Interviewer: The target is a Pcc1-like subunit of the KEOPS complex from a Thermoproteota archaeon: MEVTLSITIRIEGERSLIERIRNALLPDFISTILDDNVEIRGRKAVWKINLAAETISRLRAITNSMLRAISLALEIENILEGMEKDLNNKLNK

The starting binder is a nanobody: QVQLQESGGGLVQAGGSLRLSCAASGSNAILLTMGWYRQAPGKLRELVAAILTTGYAYYADSVKGRFTISRDNAKNTVYLQMNSLKAEDTAVYYCNAKVSRRDLYFDYWGQGTQVTVSS

In silico complex, binder last:
């Protein structure tokens, strides 16, 4: 019986951002997630994701894939926020 | 130490329904994410549906709207309600559970139950 390795990723931020990222990523990683939890603290939230794998190499691959997906989601959110900000500035002039 | 036993498979006509059950047995284990996979002859095993401890449910696109996964934590059982069955749903269905025991994590599989959908 081999020990399954695990890692927990904790992401804290603005509540709506955390919820959008979670909703976007869960489908892609559902088969590797042990569990997850979202703790809401007013305008902030903490998303904890527990991942497991049978080997270090597998765990590294899953973790890297998750981090890339989070990074892409954050880049998309920054682009969308910038576009909205630019539109609002033009409308206020 | 954890054993998963599927039940509820069988032969059914297209358009019909089946309900699969998977009961987990074993001591001192905490069930985490549970799910159903299927494998048709000549194909790779594919994820059909999964359910997190929080109740979040995932479905493969091919079964959305027709299948429903649910769990009864008191009975350590996961269910797959399969409606509007199609010939393409014919496969062996496997129960999967991720399990925590003494701060270690394990991935358990059932032996599978055959679902056959006739035209």
């Amino acid at each position: 019986m081999e020990v399954t390795l695990s890692i927990t990723i904790r992401i804290e931020g603005e509540r709506s951002l955390i919820e959008r990222i979670r909703n976007a990523l869960l489908p892609d990683f559902i088969s590797t997630i042990l569990d997850d939890n979202v703790e809401i603290r007013g305008r902030k939230a903490v998303w904890k994701i527990n991942l497991a794998a049978e080997t270090i190499s597998r765990l590294r691959a899953i973790t890297n894939s998750m981090l890339r997906a989070i990074s892409l989601a954050l880049e998309i959110e920054n682009i969308l926020e910038g576009m909205e900000k630019d539109l609002n500035n033009k409308l206020n002039k | 130490q954890v054993q998963l036993q599927e039940s509820g498979g069988g032969l059914v006509q297209a358009g019909g329904s089946l309900r699969l059950s998977c009961a987990a047995s074993g001591s001192n284990a905490i069930l985490l994410t549970m799910g159903w996979y299927r494998q048709a002859p000549g194909k790779l095993r594919e994820l059909v549906a999964a359910i997190l401890t929080t109740g979040y449910a995932y479905y493969a696109d091919s079964v959305k709207g027709r299948f429903t996964i649910s769990r009864d934590n008191a009975k350590n059982t996961v269910y797959l309600q399969m409606n509007s069955l199609k010939a393409e749903d014919t496969a062996v269905y496997y129960c999967n559970a991720k399990v925590s025991r003494r701060d270690l994590y394990f991935d358990y599989w059932g032996q599978g139950t055959q679902v056959t959908v006739s035209s």

Numbering runs sequentially along each chain, not by an antibody scheme. How does the nanobody sit?

Designer: Its CDR2 residues Leu52, Tyr56 and Tyr58 cover a helical patch formed by target Leu26, Pro27 and Ile30. CDR1 and CDR3 gather around target Leu34, on a strand that forms a backbone hydrogen bond with binder Thr33. All structures and binding changes here are computed, with no measurement to confirm them.

Interviewer: Take the binder mutations Leu32→Phe + Thr53→His + Tyr56→Phe + Phe106→Arg. Leu32 rests on target Leu34 and Tyr56 on the helix, while Thr53 grazes target Asp35 and Phe106 the target's N-terminus. What happens to the strength of the complex?

Designer: It is predicted to fall sharply, and no reliable pose emerges. That leaves no contacts to show which mutation is responsible.

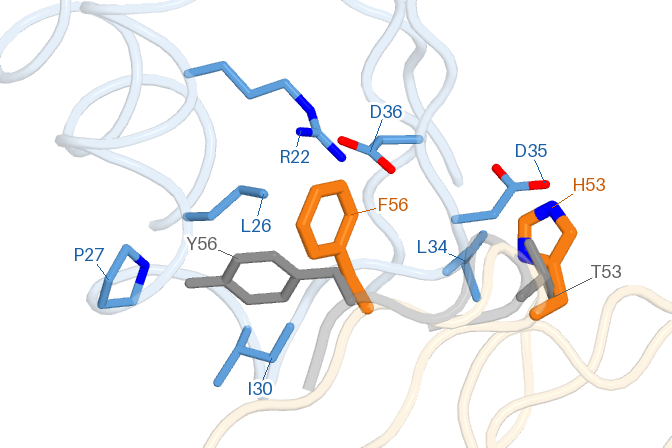
Tyr56→Phe and Thr53→His are overlaid on the earlier pose near target Leu26, Ile30 and Asp35, with old side chains gray, new ones orange and target residues blue. Throughout, dashed lines are the polar contacts of just the one model drawn; some don't hold up in repeat predictions, and the text doesn't count them.

Interviewer: Back on the starting design, Ser100 has no steady contact, and Tyr105 lies against target Thr4 and Leu34. Does Ser100→Arg + Tyr105→Asn reduce affinity?

Designer: No, predicted affinity rises, making this the best design so far. Arg100 forms a salt bridge with target Asp35. Asn105 still touches target Leu34, pairs backbones with Thr4 and hydrogen-bonds to Ser6. Charge pairing and a closer backbone fit may both contribute.

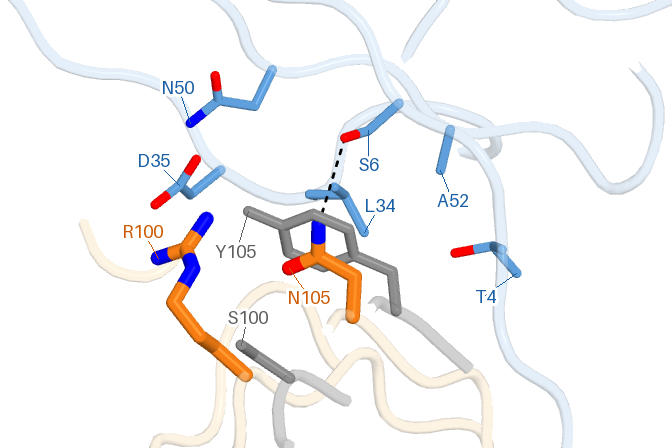
Tyr105→Asn and Ser100→Arg are shown with target Thr4, Ser6, Leu34 and Asp35.

Interviewer: Binder Ala50 skims target Ile30. At the target's N-terminus, Phe106 touches Met1 and Val3, Asp107 makes glancing contact, and Tyr108 touches Met1. Is Ala50→Ser + Phe106→Leu + Asp107→Glu + Tyr108→Arg a stronger binder?

Designer: No, it is predicted to be weaker. Leu106 shifts to target Glu2, Arg108 finds no lasting partner, and binder Lys98 loses its packing against target Thr32 and Ile33. Removing two aromatic rings plausibly leaves the N-terminus less well covered.

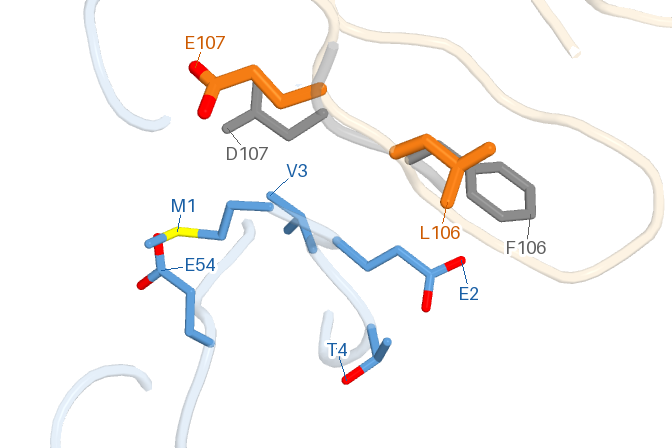
Phe106→Leu and Asp107→Glu appear beside target Met1 through Thr4.

Interviewer: Binder Thr53 brushes target Asp35 and Asp36, Asp107 brushes the N-terminus, and Ala57 and Leu104 have no stable partners. How would Thr53→Gly + Ala57→Glu + Leu104→Arg + Asp107→Ala change the interaction?

Designer: It is expected to strengthen it, so all four carry forward. Arg104 makes a salt bridge with target Glu2, while Ala107 and Asn105 make backbone hydrogen bonds with target Met1 and Val3, respectively. Binder Thr54 engages target Asp36, although Lys98 loses contacts, and Gly53 and Glu57 make no steady ones. A more positive CDR3 probably suits the acidic Glu2.

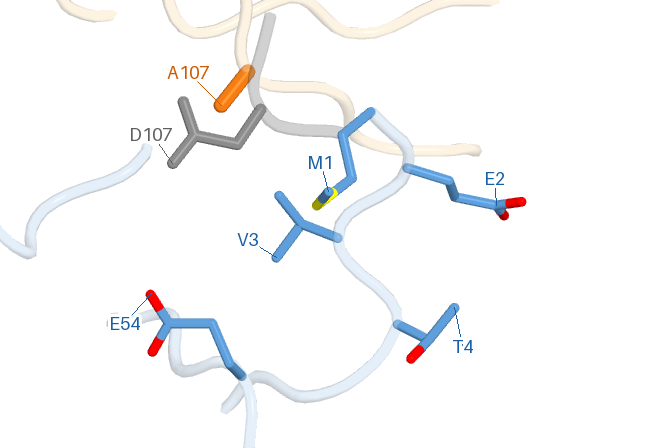
Asp107→Ala is shown with target Met1, Glu2, Val3 and Thr4.

Interviewer: Thr33 bonds to the backbone of target Ile33 and Leu34, Tyr56 and Tyr58 cover the helix, and Arg100 pairs with target Asp35. What does Thr33→Glu + Tyr56→His + Tyr58→Ile + Arg100→His do to the complex?

Designer: It greatly weakens predicted binding, with no trustworthy placement. Disturbing the helix and strand contacts together may be too much.

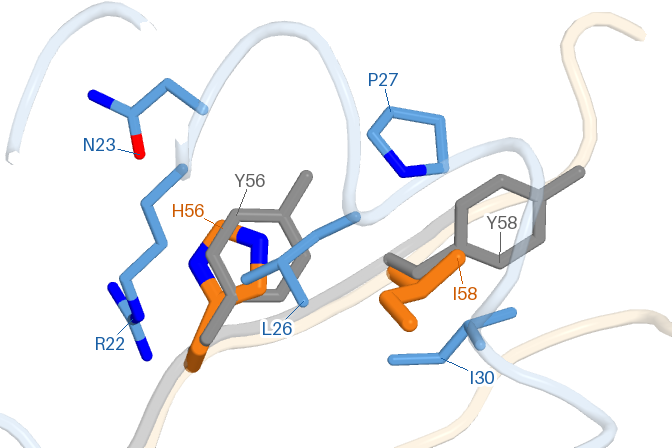
Tyr56→His and Tyr58→Ile are superimposed on the earlier pose near target Leu26, Pro27 and Ile30.

Interviewer: Consider Ala50→Gly + Lys98→Gln + Arg100→Lys + Ala107→Ser. On the target, the old residues respectively graze Ile30, touch Leu34, pair with Asp35 and bond to Met1. Does affinity drop?

Designer: Yes, predicted affinity drops steeply, and the pose becomes uncertain. The mutations look mild, but keeping a positive charge at binder position 100 does not preserve this combination.

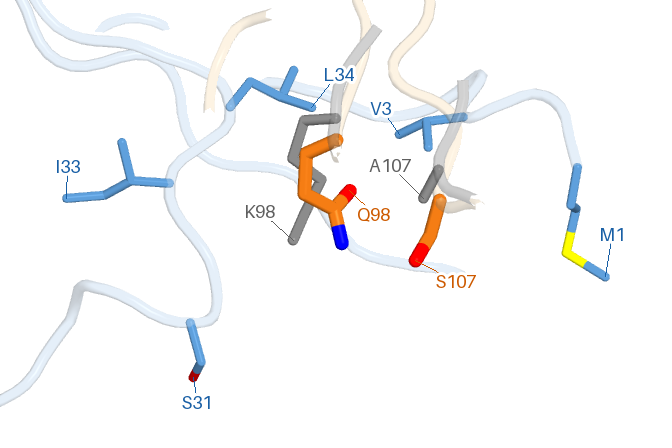
Lys98→Gln and Ala107→Ser are placed on the earlier pose with target Met1, Ser31, Ile33 and Leu34.

Interviewer: Binder Asn28 has no regular contact, Arg100 and Arg104 hold the salt bridges, and Ala107 bonds to target Met1. Is Asn28→Gly + Arg100→Thr + Arg104→Ile + Ala107→Asp stronger?

Designer: No, this mutant is modelled as weaker. Thr100 lets go of target Asp35, and Ile104 merely rests against target Glu2. Asp107 keeps the backbone bond, so that bond does not require alanine. The missing salt bridges are the likeliest cause.

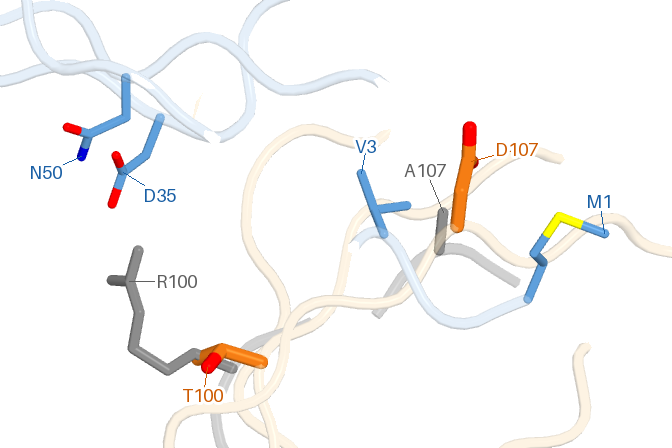
Ala107→Asp and Arg100→Thr appear with target Met1, Val3 and Asp35.

Interviewer: Leu52 and Tyr56 both press against target Leu26 and Ile30, with Ala50 at the fringe. How would Ala50→Asn + Leu52→Phe + Tyr56→Ile change the interaction?

Designer: It would weaken it severely in the prediction, leaving no dependable pose. Positions 52 and 56 stay hydrophobic, so shape may matter here, though the larger, polar Asn50 could also interfere.

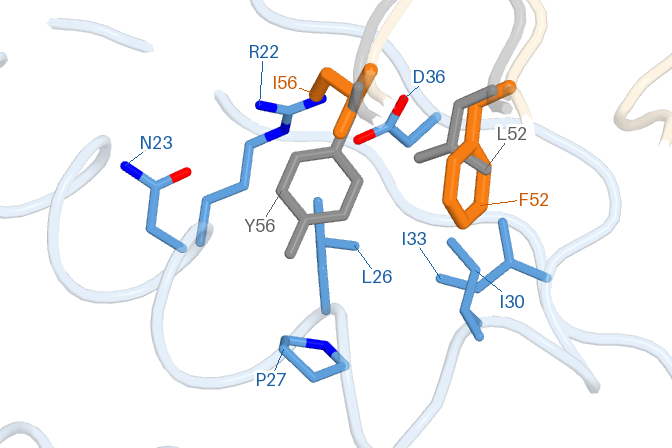
Leu52→Phe and Tyr56→Ile are overlaid on the earlier pose beside target Leu26, Pro27 and Ile30.

Interviewer: Leu52 sits on the helix, Lys98 on target Leu34, and Phe106 now on target Met1 and Glu2. What does Leu52→Asn + Lys98→Met + Phe106→Leu do to binding strength?

Designer: Computed binding is far weaker, and the nanobody cannot be placed with confidence. A polar amide facing the hydrophobic helix patch is one possible cause.

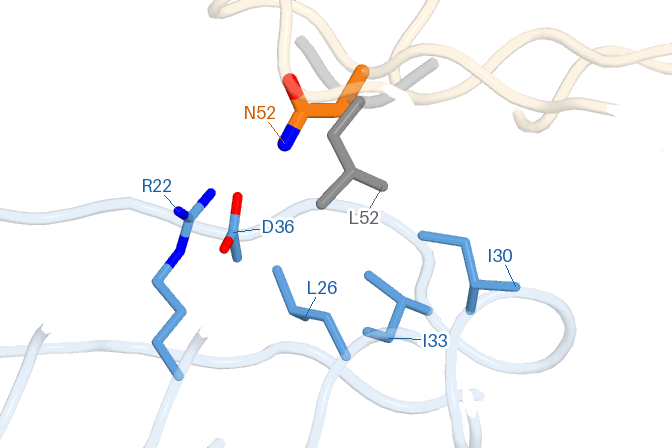
Leu52→Asn is mapped onto the earlier pose near target Leu26, Ile30 and Ile33.

Interviewer: Leu52→Ile + Thr54→Ile + Arg100→Tyr alters that helix contact, Thr54's hydrogen bonds to target Arg22 and Asp36, and the bridge to target Asp35. Does it reduce affinity?

Designer: Yes, the predicted loss is large, with no clear pose. Isoleucine lacks threonine's hydroxyl and tyrosine lacks arginine's charge, so lost polar contacts could matter as much as the reshaping at 52.

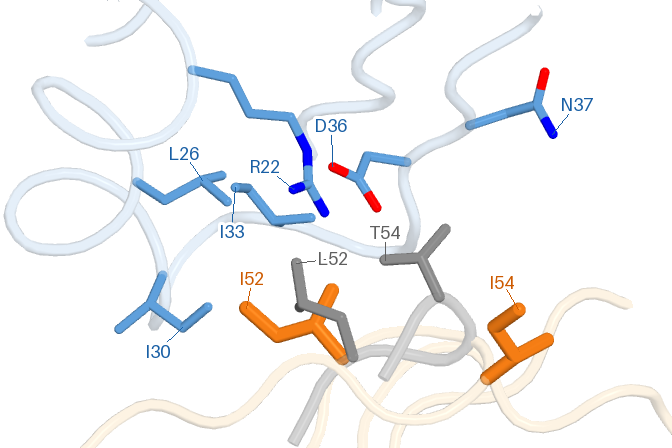
Leu52→Ile and Thr54→Ile are set on the earlier pose with target Arg22, Leu26, Ile30 and Asp36.

Interviewer: Neither Asn28 nor Arg101 touches the target consistently. Is Asn28→Ser + Arg101→Leu a stronger binder?

Designer: No, it is predicted to bind about as well, and it is not kept. Binder Lys98 regains a hydrogen bond to the backbone of target Ser31, but both new residues stay off the interface, which probably explains the tie.

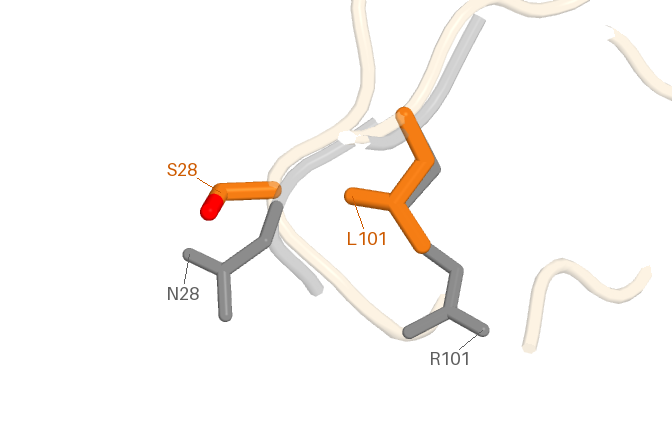
Asn28→Ser and Arg101→Leu are shown with no target residue near enough to draw.

Interviewer: Leu52 meets the helix, Arg100 meets target Asp35, and Asn105 meets target Val3 and Leu34. How would Leu52→Ile + Arg100→His + Asn105→Ile change the interaction?

Designer: It is expected to weaken it greatly, and no convincing pose appears. Mostly neutral histidine is a poor substitute in a salt bridge, and isoleucine's branching near the backbone may fit badly at either site.

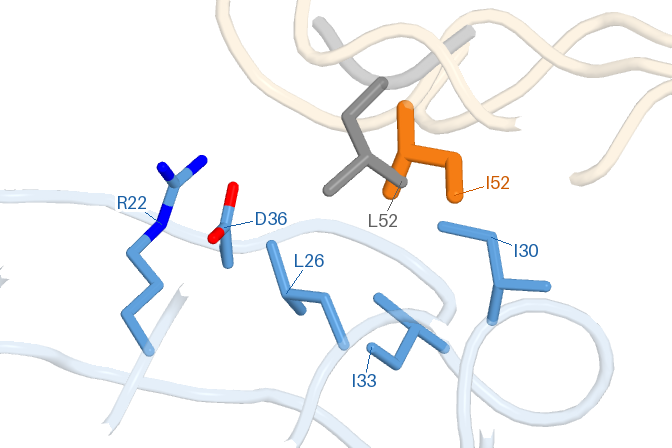
Leu52→Ile is superimposed on the earlier pose near target Leu26, Ile30 and Ile33.

Interviewer: Binder Ala29, Gly53 and Arg101 all lack steady target contacts. What does Ala29→Val + Gly53→Arg + Arg101→Leu do to the complex?

Designer: It strengthens the modelled complex and becomes the best design so far. Arg53 lies against target Asp35, forms a salt bridge with it and hydrogen-bonds to the backbone of Asp36. Binder Ala50 and Lys98 gain contacts, while Thr54 loses some packing. Val29 and Leu101 remain unengaged, so Arg53 is a plausible contributor, though it is not isolated.

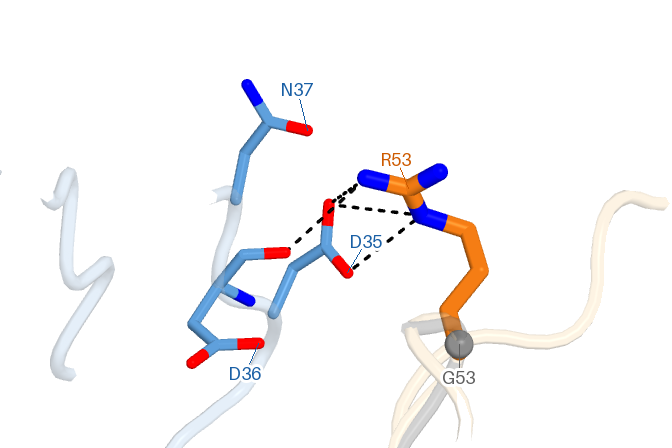
Gly53→Arg appears beside target Asp35, Asp36 and Asn37.

Interviewer: With Arg53 holding those aspartates and Ala107 bonded to target Met1, does Arg53→Thr + Ala107→Asn reduce affinity?

Designer: Yes, predicted affinity falls. Thr53 offers only a hydrogen bond to target Asp35, while Asn107 retains the backbone bond. That suggests arginine's reach and charge are useful at 53.

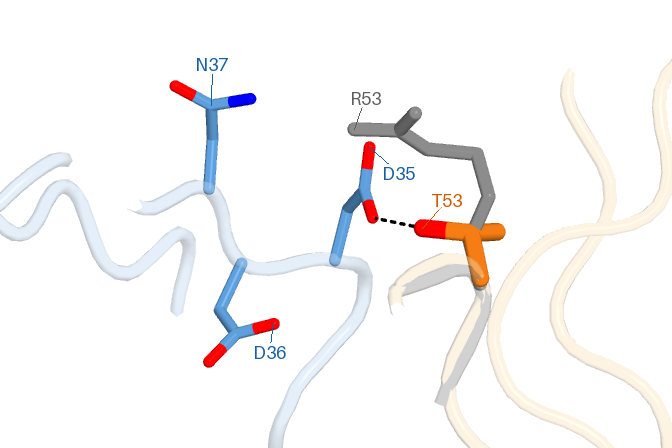
Arg53→Thr is shown with target Asp35, Asp36 and Asn37.

Interviewer: Leu32 touches target Leu34 and Asp35, Tyr56 the helix, and Phe106 target Met1 and Glu2. Is Leu32→Tyr + Tyr56→Phe + Phe106→Tyr stronger?

Designer: No, it is predicted to be far weaker. Yet Tyr32 keeps the same partners, Phe56 adds target Pro27, and Tyr106 loses only target Met1. The contacts do not explain so large a drop.

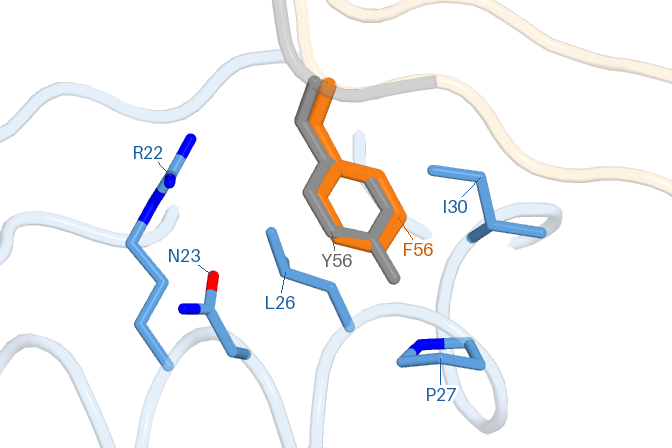
Tyr56→Phe appears with target Leu26, Pro27 and Ile30.

Interviewer: Thr33 bonds to the target strand, while Ala50, Leu52 and Tyr56 surround target Ile30. How would Thr33→Ser + Ala50→Leu + Leu52→Ile + Tyr56→Asp change the interaction?

Designer: It would sharply weaken predicted binding, with no settled pose. Extra bulk at 50 and a charge at 56 could both disrupt packing against the helix.

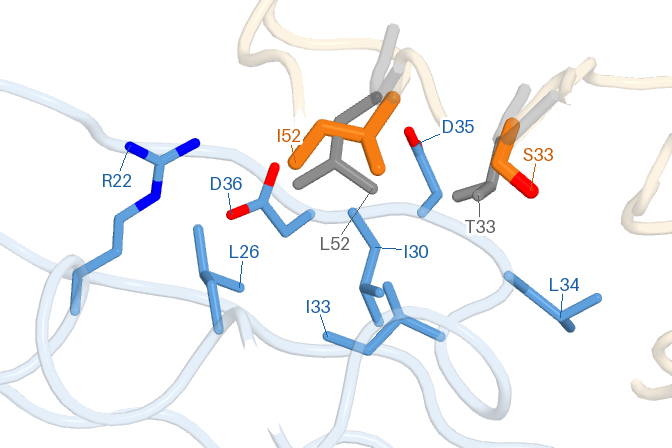
Leu52→Ile and Thr33→Ser are overlaid on the earlier pose near target Leu26, Ile30, Ile33 and Leu34.

Interviewer: Which design is best overall?

Designer: The one carrying Ala29→Val + Thr53→Arg + Ala57→Glu + Ser100→Arg + Arg101→Leu + Leu104→Arg + Tyr105→Asn + Asp107→Ala. It is predicted to bind far better than the start, with a confidently modelled interface: QVQLQESGGGLVQAGGSLRLSCAASGSNVILLTMGWYRQAPGKLRELVAAILRTGYEYYADSVKGRFTISRDNAKNTVYLQMNSLKAEDTAVYYCNAKVRLRDRNFAYWGQGTQVTVSS

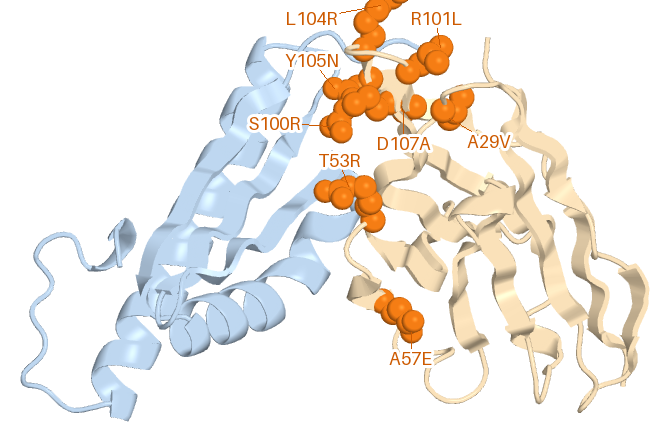
The whole final complex shows the target in pale blue and the binder in pale orange, with side chains that differ from the start as orange spheres.

Interviewer: What does this target want from a binder?

Designer: The predictions favor hydrophobic cover for target Leu26, Pro27 and Ile30, supplied by a small Ala50, Leu52 and the rings of Tyr56 and Tyr58. They favor backbone hydrogen bonds from binder Thr33, Asn105 and Ala107 to target Leu34, Val3 and Met1, with binder Leu32, Lys98 and Phe106 packing alongside. They also favor long, positive side chains facing acidic ones: Arg53 and Arg100 at target Asp35, and Arg104 at target Glu2. Binder Thr54 adds hydrogen bonds to target Arg22 and Asp36.

They argue against removing those arginines, putting an aromatic ring at binder position 32, or replacing Leu52, Tyr56 or Phe106, even with similar residues. Those mutations always come with others, so each warning is an inference from combinations.